Scientist: The target is an HRDC domain-containing protein from Anaerobutyricum: MADNVNKVTQDTIEQQRALLLSLRSKLVGQRHTLPYTIYKDEEIENLLVKQPHTIEELSKVKGFPDGGKRLKGFGEAILEVFNNTSKVKDIDVKCENGELEIVTVLRKMELF

The starting binder is a nanobody: EVQLVESGGGTVQPGGSLRLSCEVSGTNVNIVFMGWDRQAPGKQRELVATILPGGTTIYADSVKGRFAISRDKDKNTVYLEMNNLKPEDTAVYYCDVELPVRGSYSLLTSWGQGTQVTVSS

Computed backbone of the complex, before any changes:
């Protein structure tokens, strides 16, 4: 495991799981297909373990081979999940009340 | 909490264009997905378009190339540009957002009340 992976909290992982489940539902709706053809629950767990932030890193996750249709089709959307929720360490202006980083990061990233 | 107000619907002829707007308001907006769904009479609600915070977009195949979702960072507003409209696009269009709920592993989806789009000759 990379040294920086230790910074991801369980709350962050649970939020990322929820986002990947919701993203899968949207891709199912886009393509009129079945959830497992987008990615399986096991592959969601592979993503959560690896925490990819670039296409190169994503291509090293089991289920997302380099040059594959998943990377081309929705790799960028997957990466937004991880890049959207993992920038806590770069901001450092965390938690107003001592809560974990996940809440603070999501608030900052959703202000459109 | 989060409130969504859609506008811009109406009646147009085939080949016409409309621009839908959705104003999003709330004191602690923590939105992950923003988008548009639609529901035609007698049909189930279906995805039209979604935009992610970083700008990645997802479109239903039936509207790809004709519809464009965008957001205005200076306003709390998301848009749907609809071009080359067809009778099959007739539906109520709902703006939707998804946001995390504190203390939950689920996302909360909020919808507006919808705006009617009618395409008829």
């Amino acid at each position: 495991m990379a040294d920086n992976v230790n910074k991801v909290t369980q709350d962050t992982i649970e939020q990322q799981r929820a986002l990947l489940l919701s993203l899968r539902s949207k891709l199912v709706g886009q393509r009129h297909t079945l959830p497992y053809t987008i990615y399986k629950d096991e592959e969601i767990e592979n993503l959560l373990v690896k925490q990819p932030h670039t296409i190169e890193e994503l291509s090293k996750v089991k289920g997302f081979p380099d040059g594959g249709k998943r990377l081309k089709g929705f790799g960028e959307a997957i990466l937004e999940v991880f890049n959207n929720t993992s920038k806590v360490k770069d901001i450092d202006v965390k938690c107003e009340n001592g809560e974990l980083e996940i809440v603070t990061v999501l608030r900052k990233m959703e202000l459109f | 909490e989060v409130q969504l107000v859609e506008s811009g619907g109406g009646t147009v002829q085939p080949g016409g264009s409309l621009r839908l707007s959705c104003e999003v308001s709330g004191t602690n907006v923590n939105i992950v997905f923003m988008g548009w769904d639609r529901q035609a009479p007698g049909k189930q609600r279906e995805l039209v378009a979604t935009i992610l915070p970083g700008g990645t977009t997802i479109y239903a195949d039936s509207v790809k190339g004709r519809f464009a979702i965008s957001r205005d960072k200076d306003k709390n507003t998301v848009y749907l540009e609809m071009n080359n409209l067809k009778p099959e696009d007739t539906a109520v269009y709902y703006c939707d957002v998804e946001l995390p709920v504190r203390g939950s592993y689920s996302l909360l989806t909020s919808w507006g009340q919808g705006t009617q789009v009618t395409v008829s000759s």

How does it sit, numbering each chain sequentially rather than by an antibody scheme?

Colleague: In CDR1, Phe33 lies against target Leu19, Ser22, Leu23 and Lys26. CDR2 spans target Leu27, Gln30, Ala77 and Glu80, and both loops touch target Phe112. In CDR3, Glu98 forms a salt bridge with target Lys26. These structures, and every verdict on binding, are computed rather than measured.

Scientist: Call the best design so far the template. What does changing its isoleucine 58 to histidine do?

Colleague: That mutant is predicted to bind far worse. Ile58 rests against target Leu27 and Gln30, whereas histidine leaves no reliable model of the complex. A polar ring probably suits this partly hydrophobic patch poorly.

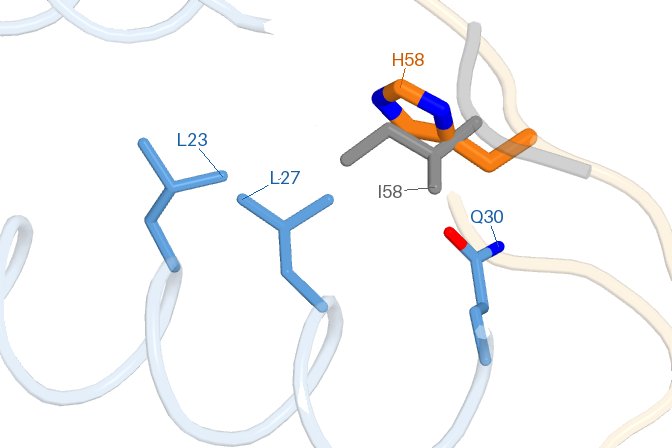
Isoleucine 58 to histidine near target Leu23, Leu27 and Gln30, with the old side chain gray, the new one orange and target residues blue. These views use one predicted model apiece and draw its polar contacts as dashes; some don't hold up in repeat predictions, and the text doesn't count them.

Scientist: And threonine 50 to leucine, in CDR2?

Colleague: Predicted affinity is lower. Both side chains touch target Lys26, but the binder shifts. Although its Thr56 gains target Glu76, its Val32, Phe33 and Met34 lose target Leu19, Lys26 and Phe112, respectively. The extra bulk may unseat CDR1.

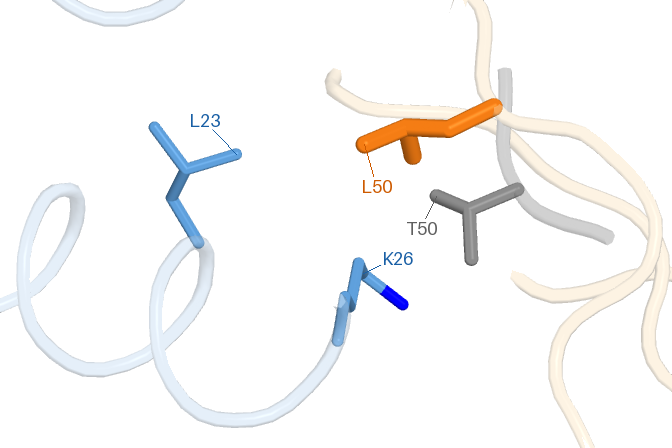
Threonine 50 to leucine, beside target Leu23 and Lys26.

Scientist: What about leucine 52 to histidine, in the same loop?

Colleague: It is far inferior by the score. Leu52 lies against target Ala77 and Glu80, and with histidine the binder cannot be placed confidently. A nonpolar side chain may cover the alanine better.

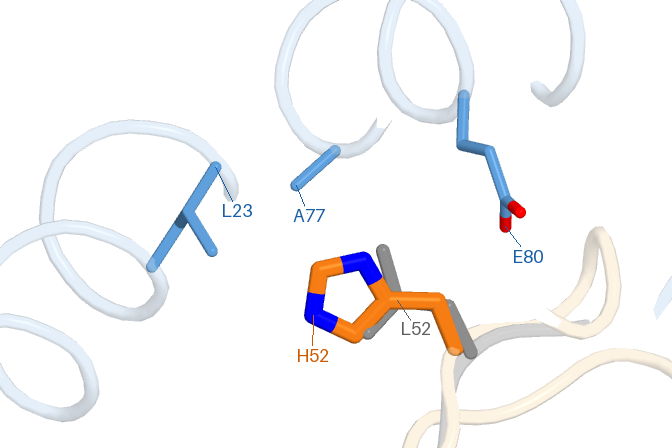
Leucine 52 to histidine, laid onto the template's pose near target Leu23, Ala77 and Glu80.

Scientist: And leucine 52 to lysine?

Colleague: This is expected to reduce affinity sharply. Lysine could in principle pair with target Glu80, but no dependable arrangement emerges. Burying a charge where leucine met target Ala77 may cost too much.

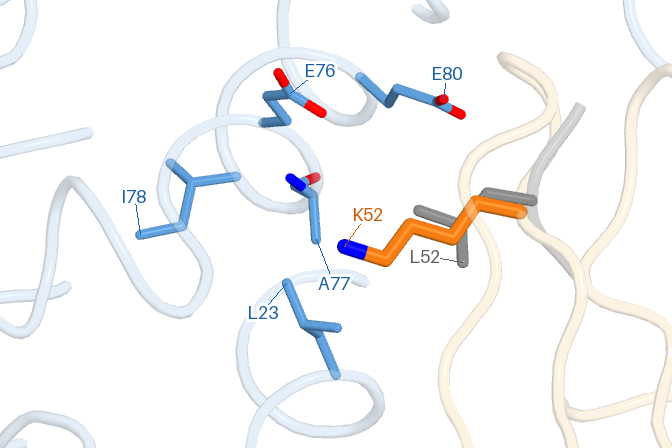
Leucine 52 to lysine, overlaid on the template's pose by target Glu76, Ala77 and Glu80.

Scientist: Next door, proline 53 to lysine?

Colleague: Predicted binding is much worse. Pro53 contacts target Phe112, while the mutant's placement is uncertain. Proline probably offers both a nonpolar face for that ring and a restraint on CDR2.

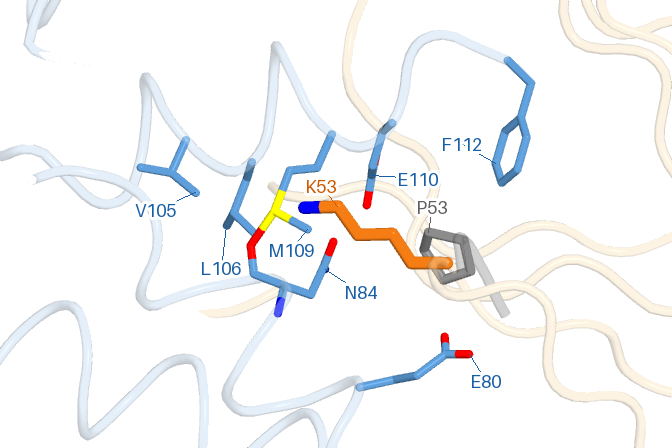
Proline 53 to lysine, laid onto the template's pose near target Glu80, Met109 and Phe112.

Scientist: How does glycine 54 to aspartate fare?

Colleague: Its predicted affinity is far lower. The Gly54 backbone hydrogen-bonds to target Glu80, and aspartate yields no trustworthy complex. Repulsion between the carboxylates is a plausible cause.

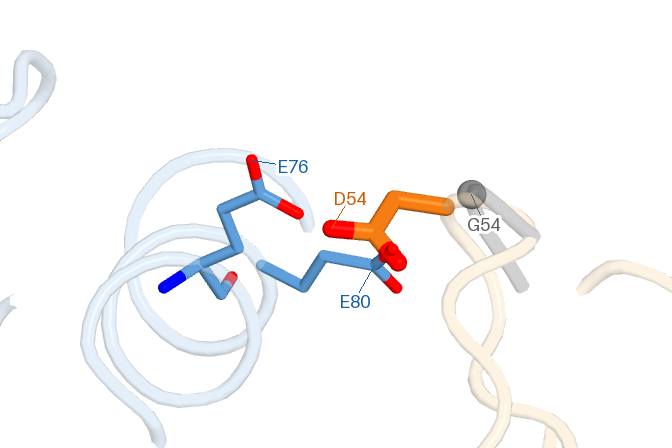
Glycine 54 to aspartate, overlaid on the template's pose beside target Glu76 and Glu80.

Scientist: What of threonine 50 to proline?

Colleague: By the score, it is greatly inferior. Thr50 meets target Lys26, but the mutant has no well-defined binding position. Proline lacks a backbone amide hydrogen and may distort the strand entering CDR2.

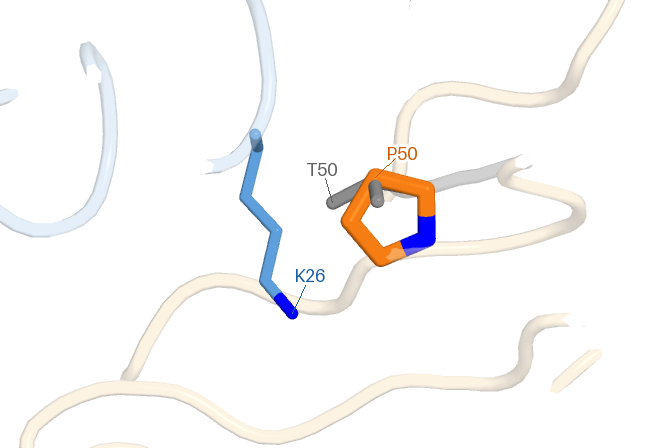
Threonine 50 to proline, next to target Lys26.

Scientist: In CDR1, phenylalanine 33 to aspartate?

Colleague: It is predicted to bind much worse. The ring covers the target helix from Leu19 to Lys26, and no convincing fit appears with aspartate. A short, charged group presumably cannot replace that broad hydrophobic surface.

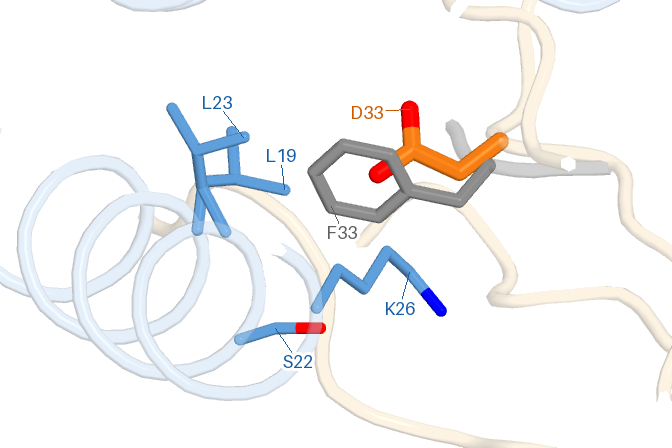
Phenylalanine 33 to aspartate, laid onto the template's pose against target Leu19, Ser22, Leu23 and Lys26.

Scientist: In CDR3, arginine 102 to serine?

Colleague: Predicted affinity is about the same. Arginine forms a salt bridge with target Glu99, while serine has no consistent partner. That bridge seems to add little, perhaps because water competes for the charges. The template keeps arginine.

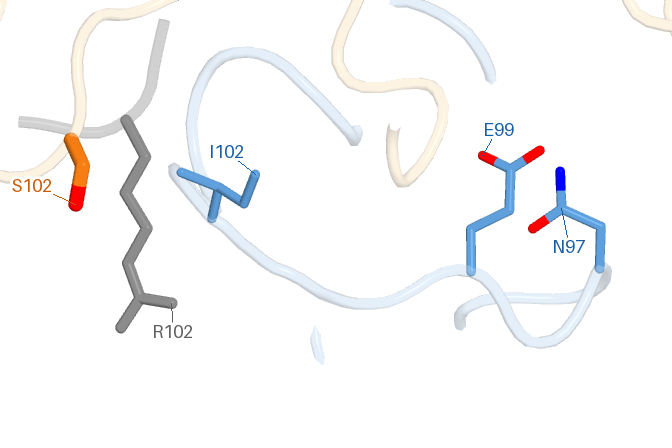
Arginine 102 to serine, near target Asn97, Glu99 and Ile102.

Scientist: And tyrosine 59 to phenylalanine, in CDR2?

Colleague: The two are comparable by the score, so tyrosine stays. The hydrogen bond to target Gln30 uses the binder's backbone and survives removal of the hydroxyl. Binder Arg71 gains a hydrogen bond to the backbone of target Phe112, without evident benefit.

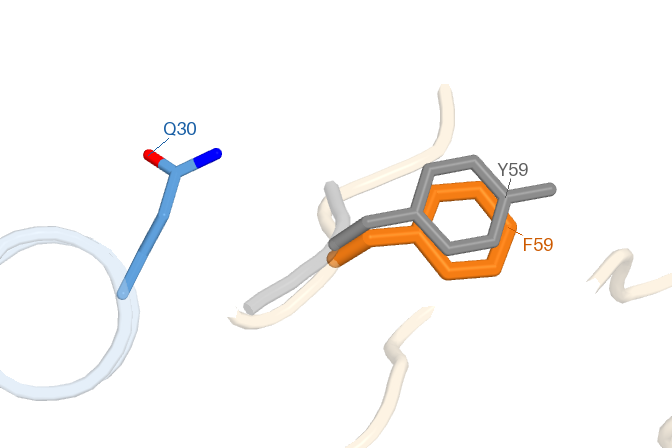
Tyrosine 59 to phenylalanine, beside target Gln30.

Scientist: What about isoleucine 58 to leucine?

Colleague: This is expected to enhance affinity, and it becomes the template. Leucine keeps target Leu27 and trades target Gln30 for Ala77. Binder Tyr59 loses its hydrogen bond to target Gln30, but binder Thr50 forms one, and binder Leu47 and Thr56 reach target Gly29 and Glu76, respectively. Branching farther from the backbone may fit better between the target helices.

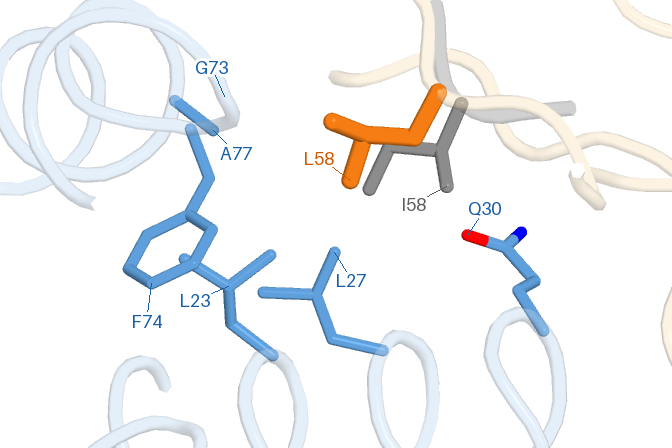
Isoleucine 58 to leucine, among target Leu27, Gln30, Phe74 and Ala77.

Scientist: And that leucine 58 to valine?

Colleague: Predicted affinity is much lower. Valine touches target Leu27 and Gln30 but misses Ala77, so it may be too short. Isoleucine had those same partners, though, so contacts alone don't explain the size of the drop.

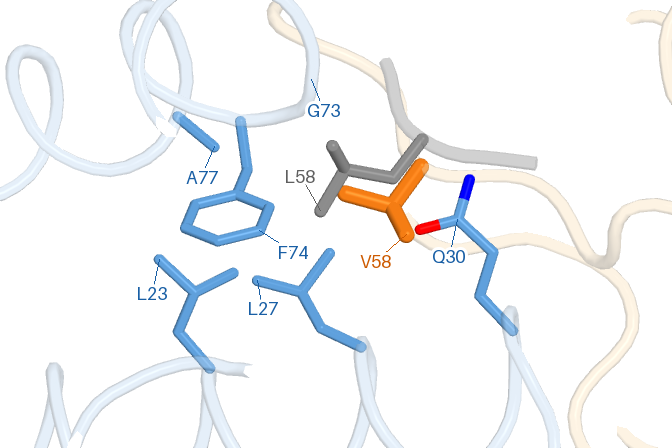
Leucine 58 to valine, among target Leu27, Gln30, Phe74 and Ala77.

Scientist: In CDR1, asparagine 28 to threonine together with asparagine 30 to proline?

Colleague: The pair is superior by the score, and both enter the template. Position 28 makes no lasting target contact before or after. Asn30 by now touches target Leu111, and proline keeps that while adding target Arg107. Proline may also steady the loop, but neither substitution can be credited alone.

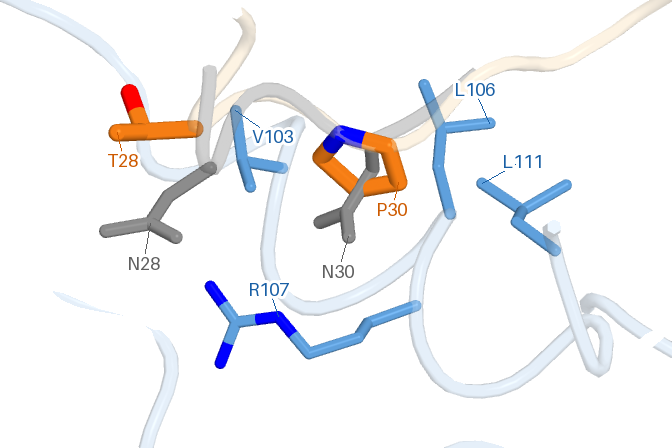
Asparagine 30 to proline and asparagine 28 to threonine, with target Leu106, Arg107 and Leu111.

Scientist: How about isoleucine 31 to leucine with leucine 52 to tryptophan?

Colleague: That mutant is predicted to bind far worse. In the template, Ile31 meets target Phe112 and Leu52 meets target Ala77 and Glu80; the mutant cannot be positioned reliably. Tryptophan may be too bulky, though the CDR1 substitution could contribute.

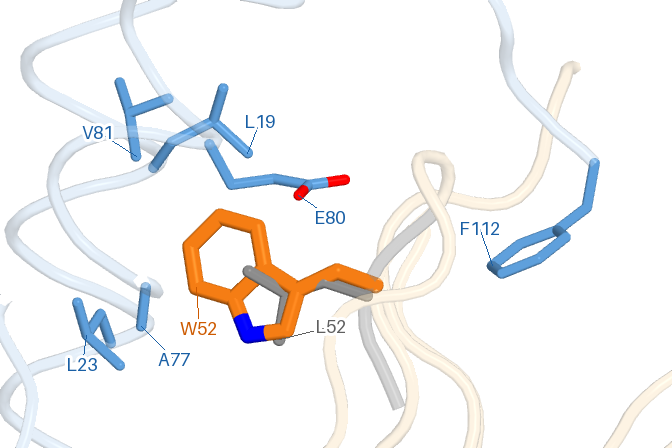
Leucine 52 to tryptophan, near target Leu23, Ala77, Glu80 and Phe112.

Scientist: And proline 30 to tryptophan?

Colleague: It is expected to reduce affinity. Tryptophan keeps target Arg107, exchanges target Leu111 for Leu106 and Glu110, and makes a backbone hydrogen bond to that glutamate. However, binder Met34 loses target Phe112, suggesting that the new contacts come at the expense of CDR1's seating.

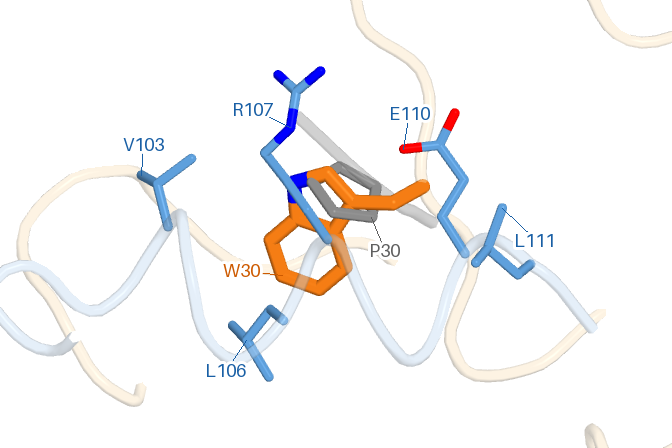
Proline 30 to tryptophan, by target Leu106, Arg107, Glu110 and Leu111.

Scientist: What of proline 30 to threonine with leucine 52 to phenylalanine?

Colleague: Together they are far inferior by the score. Threonine trades target Arg107 and Leu111 for Leu106 and Glu110, hydrogen-bonding to the Leu106 backbone. Phenylalanine keeps target Ala77 and Glu80 and adds Leu23, while binder Leu47 loses target Gln30. A looser CDR1 or a crowded CDR2 could be responsible; the effects cannot be separated.

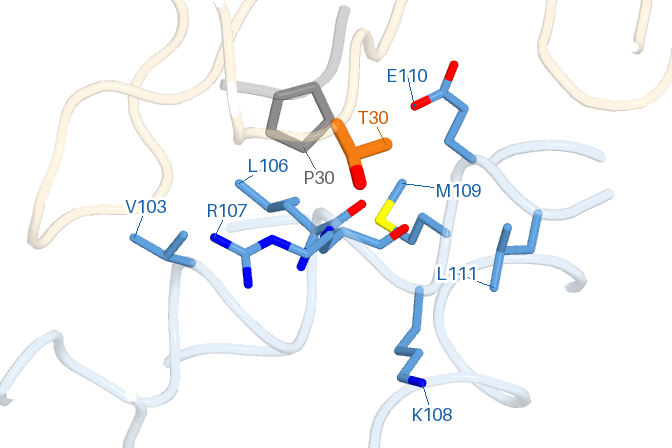
Proline 30 to threonine, by target Leu106, Arg107, Glu110 and Leu111.

Scientist: And tyrosine 59 to arginine?

Colleague: Predicted binding is much worse. Tyrosine now only grazes target Gln30, and arginine restores the backbone hydrogen bond there. But binder Thr50 loses its own bond to that glutamine, and binder Leu58 and Met34 part from target Ala77 and Phe112, respectively. Those losses probably outweigh the gain.

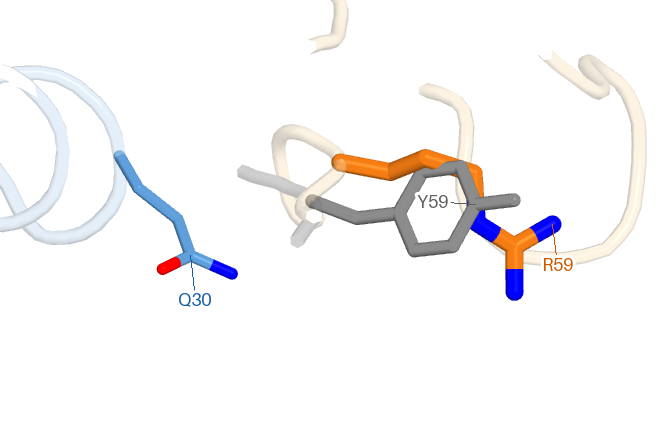
Tyrosine 59 to arginine, beside target Gln30.

Scientist: What about glycine 54 to leucine?

Colleague: Predicted affinity is higher, and this becomes the template. Leucine retains the backbone hydrogen bond to target Glu80 and lays its side chain against target Glu80 and Asn84. That apparently offsets binder Gly55 losing its hydrogen bond to the glutamate and binder Thr56 its packing there. It also suggests that aspartate's problem was charge rather than room.

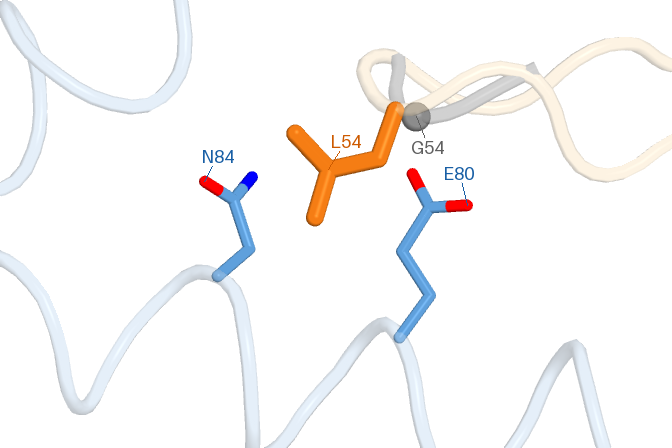
Glycine 54 to leucine, against target Glu80 and Asn84.

Scientist: Which design is best overall?

Colleague: The one carrying Thr28, Pro30, Leu54 and Leu58, which has a confidently modelled interface and is predicted to bind far better than the start: EVQLVESGGGTVQPGGSLRLSCEVSGTTVPIVFMGWDRQAPGKQRELVATILPLGTTLYADSVKGRFAISRDKDKNTVYLEMNNLKPEDTAVYYCDVELPVRGSYSLLTSWGQGTQVTVSS

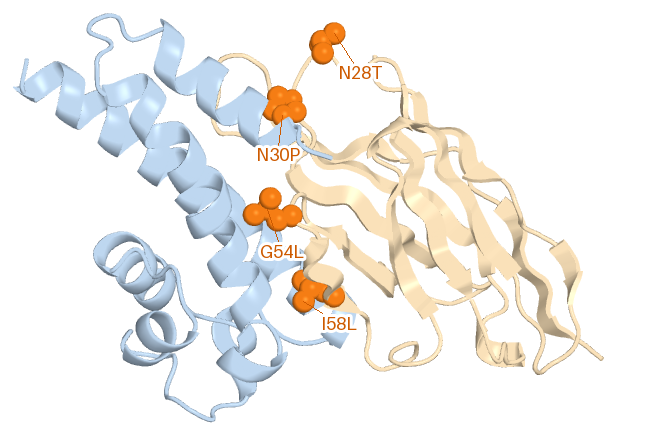
The whole final complex, with the target pale blue, the binder pale orange and side chains that differ from the start as orange spheres.

Scientist: So what does this target want from a binder?

Colleague: The predictions favor closely fitted hydrophobic side chains: Phe33 on the target's Leu19 to Lys26 stretch, Leu52 on target Ala77 and Glu80, Leu54 along target Glu80 and Asn84, and Leu58 bridging target Leu27 and Ala77. They also favor Pro53 against target Phe112, a small polar Thr50 by target Lys26 and Gln30, and Thr28 with Pro30 as a pair. Binder Glu98 keeps its salt bridge to target Lys26, though no mutant tests it. Binder position 102 tolerates serine, and 59 accepts either tyrosine or phenylalanine.

On the binder, the predictions disfavor aspartate at 33 or 54, lysine at 52 or 53, histidine at 52 or 58, valine at 58, arginine at 59, leucine or proline at 50, and tryptophan at 30. Large aromatics at 52 are suspect, though seen only alongside other substitutions. Added contacts appear to help only when the rest of the interface stays well seated.